# Tuning a nanobody against a DUF1330 domain-containing protein

A histidine on a helix marks the binding site of this DUF1330 domain-containing protein from Gammaproteobacteria, offering both a ring to pack against and a hydrogen-bonding partner. The site also takes in helical leucines, several charged side chains and a polar loop.

Target sequence: MDVLNQLYPSDSQMDRLKNSPNSGEIHLLNLFKFREQAEYADGRESTLTGREAYDLYGQPMANILKKYGAEVVFYSEITGLILGQVDDLWDSFVIVKYPSRKALLEMTSSEEFKALSIHREAGLAGQLNIETKAP

Starting nanobody (VHH): EVQLVESGGGLVQPGGSLTLSCAASGFTVSSAYMAWYRQAPGKKRELVAYIAFNGILEYMKSVKGRFTISRDNAKNSVYLQMNSLRAEDTAVYYCAAIDVKTADAYWGQGTLVTVSS

Co-folded model of the target and the binder:
């Protein structure tokens, strides 16, 4: 199974969100891979690790999510595989509950998200963001 | 009510210095991500410098070594000391904040810096 970590949805993934925004409650599983060294799109020199740069975005995000009715359900560091194989294991994951896809779209369009996203881009080599629904 | 009020802009010669001030009210700068942005005519707004809630600070490449961001918690203010000014530093400078507690973003009205001989 091929895995491609990315920073943003593709056009078709974004169209799916925009075309069906009233999904009901969803849980998004985010699997993160951090850069070893922060890399800023504006070329600024940085001494931060990828994780340290990401945390400038990630620490405020708990309260940003609350504004849109979302919340972090569970967060953990990934320390190994008990079963299965992948070529490159992710570093950590978070499960975020959203009341709908619309809430996700509104949050990612916010001024607070946009202002901090430069730090997300600098710290994160890439991720999967997997939509799920509770049974 | 939250306000960010910038001051200290003006006309200065190349090689000169200015200090920009950003006075905050309605939230505490020590618990916020504070940043200076600038926008020159016809250009995109750029992040000049930030000082985060945990004390981490960084500068855009072209101003590193010339500009210094600082925070005065007693005055609830953030400053941008700009030395060795160049014509390319001409822009409207904006103070911005994200209050980590409320997750709200705030912008000042901007202050014009003109570097010209």
């Amino acid at each position: 199974m091929d895995v491609l970590n990315q920073l943003y949805p593709s056009d078709s993934q974004m169209d799916r969100l925009k075309n069906s925004p009233n999904s009901g409650e969803i849980h998004l599983l985010n699997l993160f891979k951090f850069r070893e060294q922060a890399e800023y799109a504006d070329g600024r020199e940085s001494t931060l690790t990828g994780r340290e740069a990401y945390d400038l975005y990630g620490q405020p995000m708990a309260n940003i999510l609350k504004k849109y009715g979302a919340e972090v359900v569970f967060y953990s560091e990934i320390t190994g595989l008990i079963l299965g194989q992948v070529d490159d294991l992710w570093d950590s994951f978070v499960i975020v509950k959203y009341p709908s896809r619309k809430a996700l779209l509104e949050m990612t369009s916010s001024e607070e998200f946009k202002a901090l996203s430069i730090h997300r881009e600098a710290g994160l080599a890439g991720q999967l963001n997997i939509e799920t629904k509770a049974p | 009510e939250v306000q960010l009020v910038e001051s200290g802009g003006g006309l200065v010669q190349p090689g000169g210095s200015l200090t920009l001030s950003c006075a905050a009210s309605g939230f505490t700068v020590s618990s916020a991500y504070m940043a200076w942005y600038r926008q020159a005519p016809g250009k995109k707004r750029e992040l000049v410098a930030y000082i985060a809630f945990n004390g981490i600070l960084e500068y855009m490449k072209s101003v590193k070594g010339r500009f210094t961001i600082s925070r005065d918690n007693a005055k609830n203010s953030v400053y941008l000391q700009m030395n060795s000014l160049r014509a390319e530093d001409t822009a409207v400078y904006y103070c911005a904040a994200i209050d980590v507690k409320t997750a709200d973003a705030y912008w000042g009205q901007g202050t014009l810096v003109t570097v010209s001989s």

All structures and binding changes here are computed predictions, not measurements. Each variant is built on the incumbent, the best design so far, and compared with it. Mutations are always in the nanobody, and numbering is sequential along each chain rather than by an antibody scheme.

## Asparagine 54 to isoleucine, alanine 103 to glutamate

Asn54 in CDR2 grazes target Leu56. Ala103 in CDR3 rests against target Asn63, Ile64 and Lys67, with a backbone hydrogen bond to the lysine. It seems that these mutations, placed in the incumbent, are highly unfavorable to predicted binding.

No reliable pose emerges. Glutamate may be too large and polar for alanine's niche, though either mutation could be responsible.

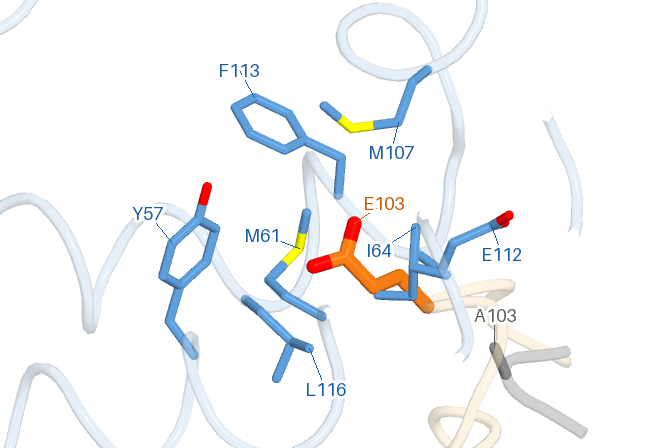
Alanine 103 to glutamate is overlaid on the earlier pose, with the old side chain gray, the new one orange and target residues, including Ile64, Glu112 and Leu116, blue. Dashes in these pictures mark polar contacts in a single prediction; only those that persist from model to model count as bonds in the text.

## Phenylalanine 53 to lysine, asparagine 54 to serine

Phe53 in CDR2 lies against target Gln59 and Pro60, while its neighbor Asn54 brushes target Leu56. Following these mutations, the nanobody is predicted to bind far less tightly.

The complex cannot be placed with confidence. A flexible, charged lysine probably substitutes poorly for a flat ring, but the serine may contribute.

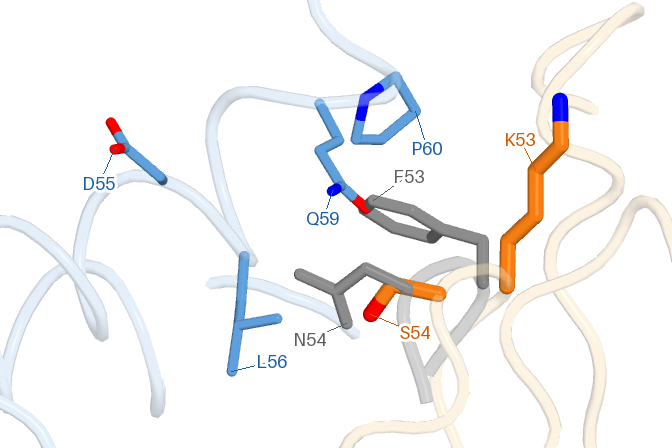
Phenylalanine 53 to lysine and asparagine 54 to serine appear with target Leu56, Gln59 and Pro60.

## Glutamate 58 to aspartate

Glu58 in CDR2 contacts target Ser46 and Leu48, hydrogen-bonding to the serine. With aspartate in place, the modelled nanobody appears to outbind the incumbent, and replaces it.

Asp58 only skims target Arg44, Glu45 and Ser46, and nanobody Lys64 loses its salt bridge to target Glu45. These contacts do not explain the gain.

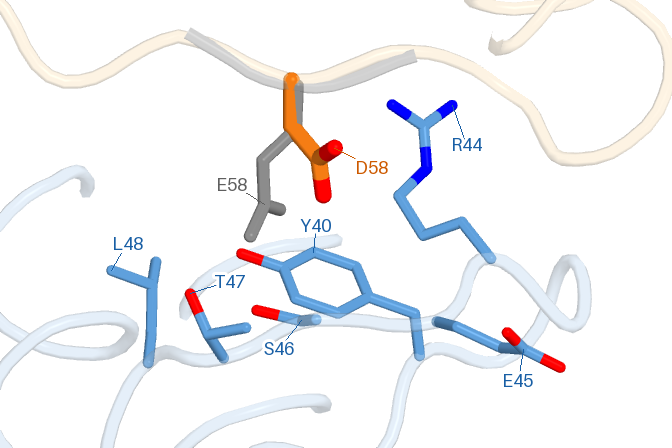
Glutamate 58 to aspartate is shown with target Arg44, Glu45, Ser46 and Leu48.

## Tyrosine 33 to threonine, valine 100 to glutamate

Tyr33 in CDR1 presses against target Leu116 and His119 and hydrogen-bonds to that histidine. Val100 in CDR3 meets target Pro60 and makes a backbone hydrogen bond to target Asn63. Owing to these mutations, the predicted complex weakens sharply.

No dependable pose remains. Threonine likely lacks tyrosine's reach, and glutamate brings charge to a nonpolar contact; their effects cannot be separated.

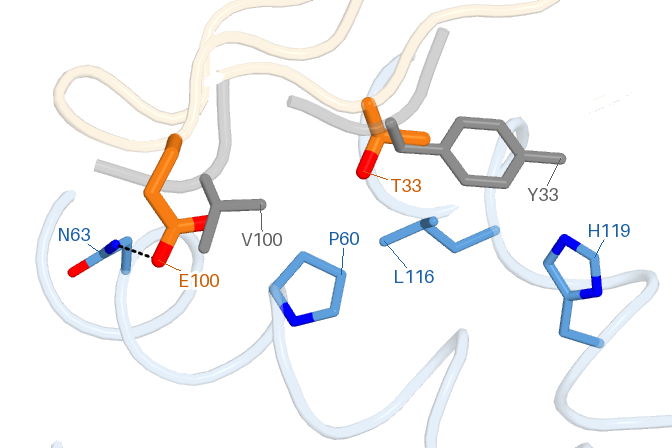
Tyrosine 33 to threonine and valine 100 to glutamate appear with target Pro60, Asn63, Leu116 and His119.

## Phenylalanine 53 to tryptophan, tyrosine 59 to aspartate

In the incumbent's CDR2, Phe53 covers target Leu56, Gln59 and Pro60, while Tyr59 just reaches target Arg44. It seems that this pair is favorable to predicted binding, and both mutations carry forward.

Trp53 keeps the packing and adds a hydrogen bond to target Gln59; unlike phenylalanine, tryptophan has a ring NH to donate. Asp59 stays peripheral, but nearby contacts rearrange. Target Arg44 now forms a salt bridge with nanobody Asp58 and touches nanobody Met60, and nanobody Lys61 gains a backbone hydrogen bond to target Asp42. Framework Leu47 lets go of target Arg44 and Ile118. The larger ring, extra negative charge near the arginine, or both may account for the gain.

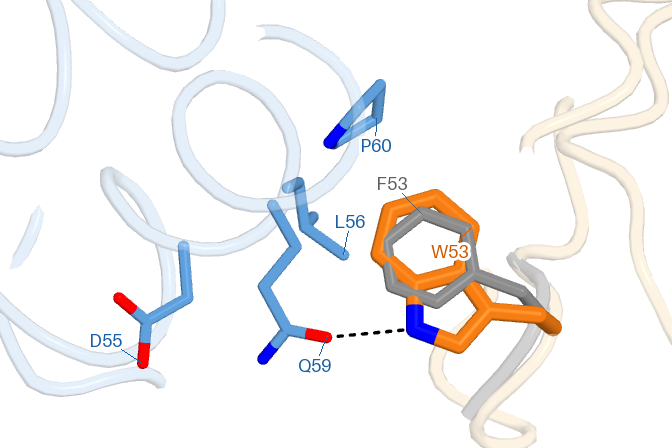
Phenylalanine 53 to tryptophan is shown with target Leu56, Gln59 and Pro60.

## Tyrosine 50 to phenylalanine, alanine 52 to tyrosine

Tyr50 in CDR2 spans target Leu56 and His119, and Ala52 lightly touches the same leucine. Following these mutations, the nanobody is expected to bind much less tightly.

Its placement becomes uncertain. A tyrosine at 52 may crowd the interface, although the hydroxyl lost at 50 could also matter.

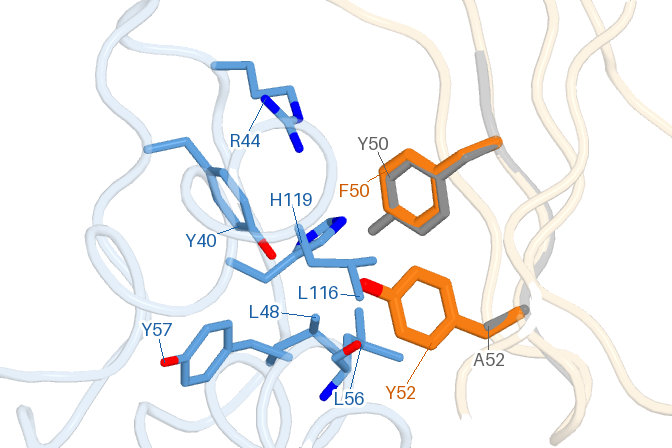
Tyrosine 50 to phenylalanine and alanine 52 to tyrosine are overlaid on the earlier pose near target Leu56, Leu116 and His119.

## Tryptophan 53 to glutamate

Trp53 lies across target Leu56, Gln59 and Pro60, hydrogen-bonding to the glutamine. With glutamate in place, the nanobody appears to underperform the incumbent in predicted binding.

Glu53 makes no consistent contact with the target. This single mutation suggests that the helical patch rewards a broad ring, which a charged group that prefers water cannot replace.

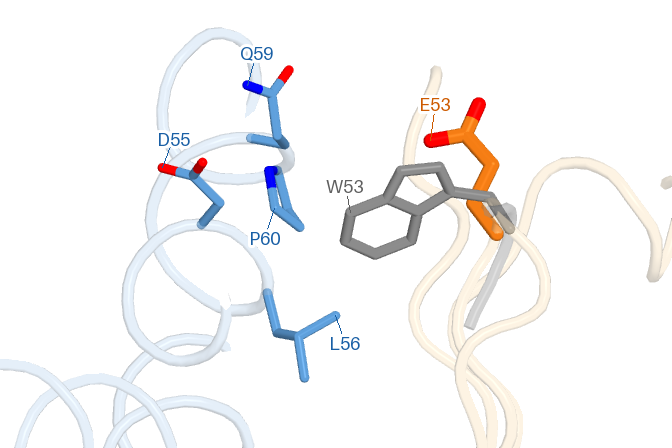
Tryptophan 53 to glutamate appears with target Asp55, Leu56, Gln59 and Pro60.

## Asparagine 54 to phenylalanine

Asn54 makes only glancing contact with target Leu56. Owing to the phenylalanine, the computed complex weakens greatly.

No trustworthy pose results, and so slight a contact does not explain the loss. Asparagine can adopt backbone angles that most residues disfavor, so it may help shape the CDR2 turn. A residue can matter while touching little.

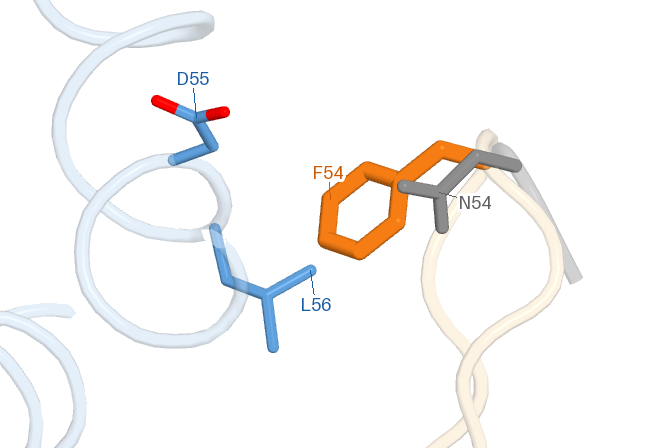
Asparagine 54 to phenylalanine is overlaid on the earlier pose beside target Asp55 and Leu56.

## Tryptophan 53 to threonine, alanine 103 to isoleucine

Trp53 covers the patch around target Gln59, while Ala103 nestles against target Asn63, Ile64 and Lys67. It seems that these mutations are strongly unfavorable to predicted binding.

The binding mode is left unresolved. Threonine probably gives up the ring's packing, and branched isoleucine may overfill alanine's space.

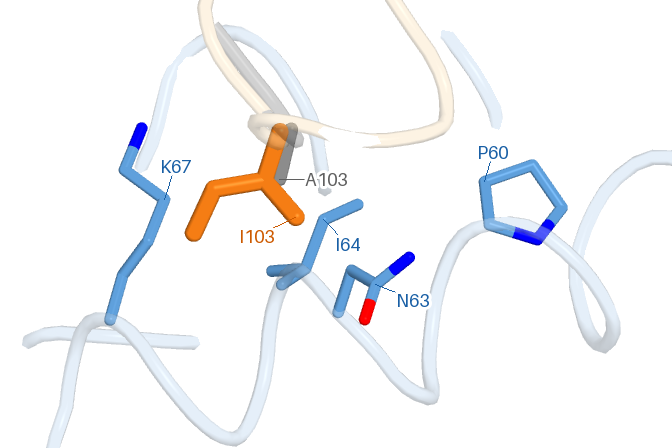
Alanine 103 to isoleucine is overlaid on the earlier pose near target Asn63, Ile64 and Lys67.

## Tyrosine 50 to asparagine, asparagine 54 to arginine

Tyr50 leans on target Leu56 and His119, with Asn54 at the edge of that leucine. Following these mutations, the nanobody is predicted to hold the target far less tightly.

No convincing pose is found. Losing the aromatic surface at 50 and disturbing the turn at 54 are both plausible causes.

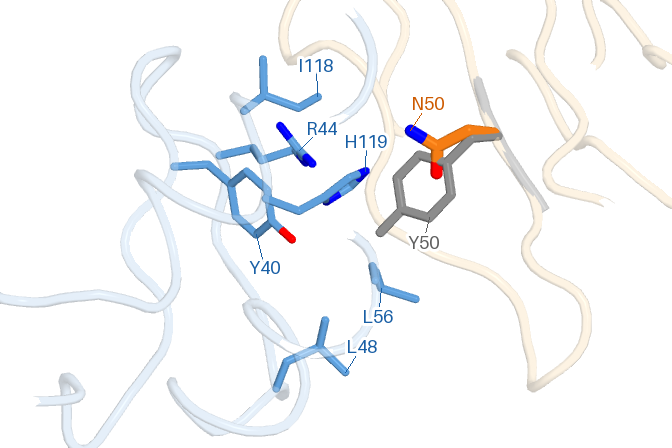
Tyrosine 50 to asparagine is overlaid on the earlier pose near target Arg44, Leu56 and His119.

## Isoleucine 56 to glutamate

Ile56 in CDR2 sits against target Leu48 and Leu56. With glutamate in place, the modelled nanobody appears to fall far short of the incumbent.

It docks differently, with Glu56 forming a salt bridge to target Lys66. The two leucines likely cannot accommodate a buried charge, and a new salt bridge in another pose need not repay that loss.

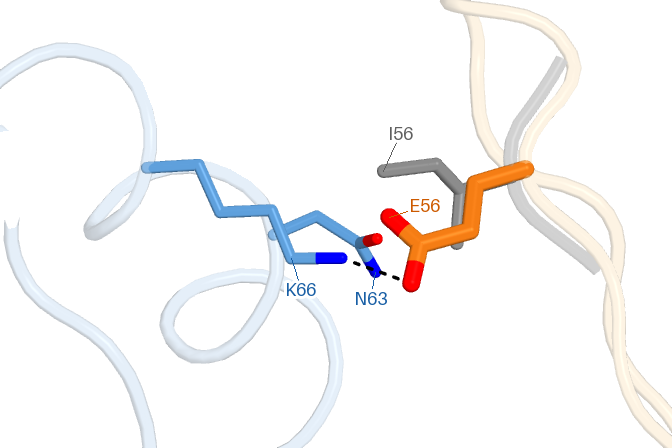
Isoleucine 56 to glutamate appears with target Asn63 and Lys66, the old nanobody overlaid on the new pose.

## Alanine 103 to glycine, alanine 105 to leucine

In CDR3, Ala103 contacts target Asn63, Ile64 and Lys67, whereas Ala105 scarcely reaches target Glu111 and Glu112. Owing to these mutations, the predicted complex strengthens, and this variant becomes the incumbent.

Gly103 gives up the packing but retains the backbone hydrogen bond to target Lys67. Leu105 now rests against both glutamates, whose methylene groups can offer nonpolar surface. Better filling at 105, relief of a tight fit at 103, or both may be responsible.

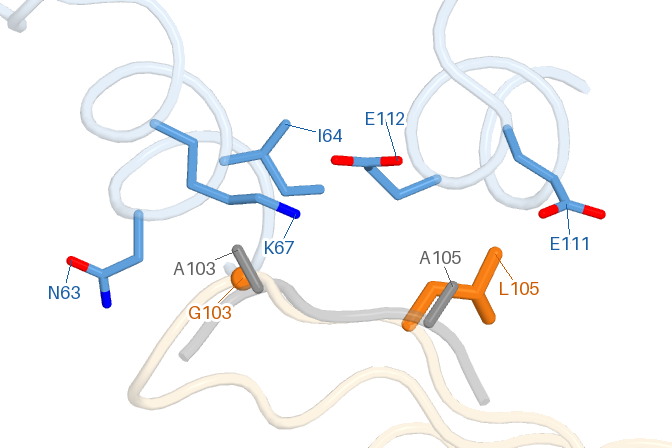
Alanine 103 to glycine and alanine 105 to leucine appear with target Asn63, Ile64, Lys67, Glu111 and Glu112.

## Aspartate 58 to alanine, leucine 105 to glycine

Asp58 forms a salt bridge with target Arg44, and Leu105 lies along target Glu111 and Glu112. It seems that these mutations, placed in the incumbent, are unfavorable to predicted binding.

Ala58 still touches the arginine, which gains a hydrogen bond with nanobody Tyr50, and Gly105 makes a backbone hydrogen bond to target Glu112. However, nanobody Lys61 and Trp107 lose their packing against target Arg44 and Glu111, respectively. The new hydrogen bonds apparently do not make up for the lost charge pair and packing.

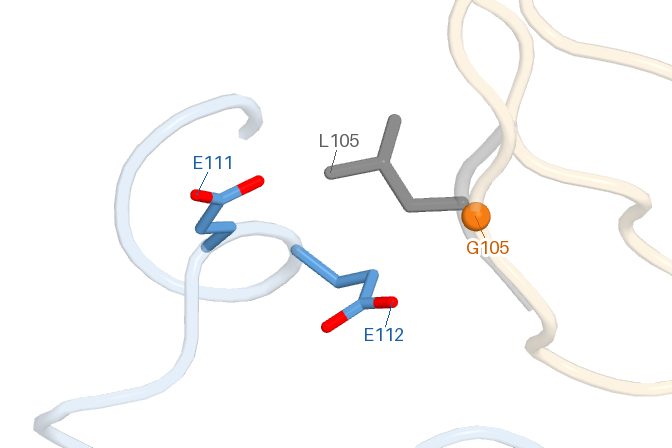
Leucine 105 to glycine is shown with target Glu111 and Glu112.

## Isoleucine 98 to valine, glycine 103 to leucine

Ile98 in CDR3 fits against target Glu112 and Leu116, and Gly103 has its backbone hydrogen bond to target Lys67. Following these mutations, the nanobody is expected to bind far more weakly.

Val98 only grazes target Ile64 and Leu116. Leu103 contacts target Asn63, Ile64, Lys66 and Lys67, but nanobody Lys101 loses its backbone hydrogen bond to that asparagine. Leucine may wedge CDR3 away from the helix, while valine may leave a gap.

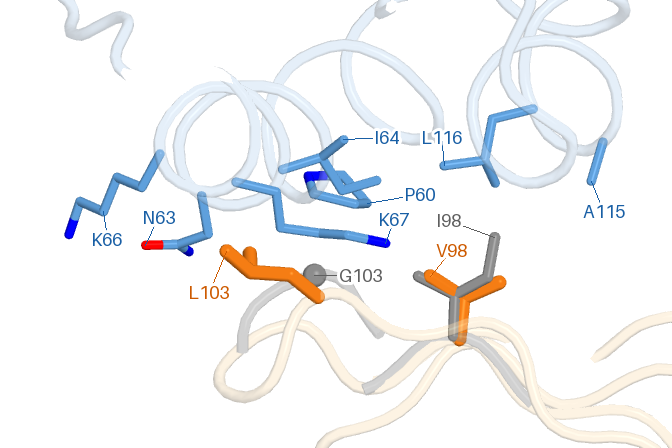
Isoleucine 98 to valine and glycine 103 to leucine appear with target Asn63, Ile64, Lys67 and Leu116.

## Aspartate 59 to glutamate, lysine 101 to glutamine

Asp59 skims target Arg44, and Lys101 in CDR3 makes a backbone hydrogen bond to target Asn63. With these mutations in place, the nanobody appears roughly to match the incumbent in predicted binding, so neither is kept.

Glu59 and Gln101 reproduce the old contacts. This tolerance likely reflects a conserved charge at 59 and a bond at 101 that needs no particular side chain.

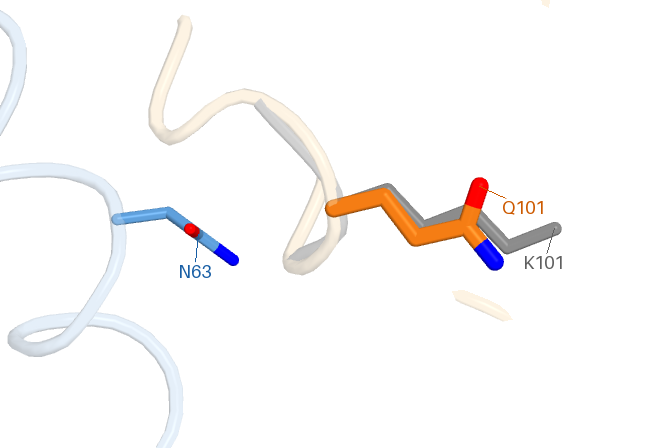
Lysine 101 to glutamine is shown with target Asn63.

## What this target wants from a binder

The best design carries glutamate 58 to aspartate, phenylalanine 53 to tryptophan, tyrosine 59 to aspartate, alanine 103 to glycine and alanine 105 to leucine. Its predicted binding is far better than the starting nanobody's, and its interface is confidently modelled.

Final nanobody: EVQLVESGGGLVQPGGSLTLSCAASGFTVSSAYMAWYRQAPGKKRELVAYIAWNGILDDMKSVKGRFTISRDNAKNSVYLQMNSLRAEDTAVYYCAAIDVKTGDLYWGQGTLVTVSS

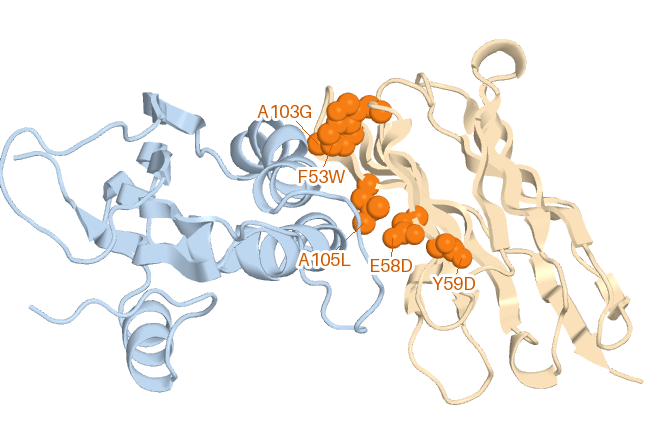
The final complex shows the target in pale blue and the nanobody in pale orange, with side chains that differ from the start as orange spheres.

The predictions favor aromatic rings against the helices: nanobody Tyr33 and Tyr50 around target His119, and Trp53 across target Leu56, Gln59 and Pro60. Aliphatic side chains extend the packing, with Ile56 on target Leu48 and Leu56, Ile98 on target Glu112 and Leu116, Val100 on target Pro60, and Leu105 on target Glu111 and Glu112.

They also favor acidic partners for target Arg44 and Lys67, supplied by nanobody Asp58 and Asp104, and a CDR3 close enough for backbone hydrogen bonds to target Asn63 and Lys67. The framework contributes too, through Met60 and Lys61 at target Arg44 and Trp107 at target Glu111.

The predictions argue against glutamate at nanobody positions 53 and 56, and against replacing Asn54. Bulk at 52 or 103 and loss of the tyrosines at 33 or 50 also look risky, although that evidence comes only from paired mutations.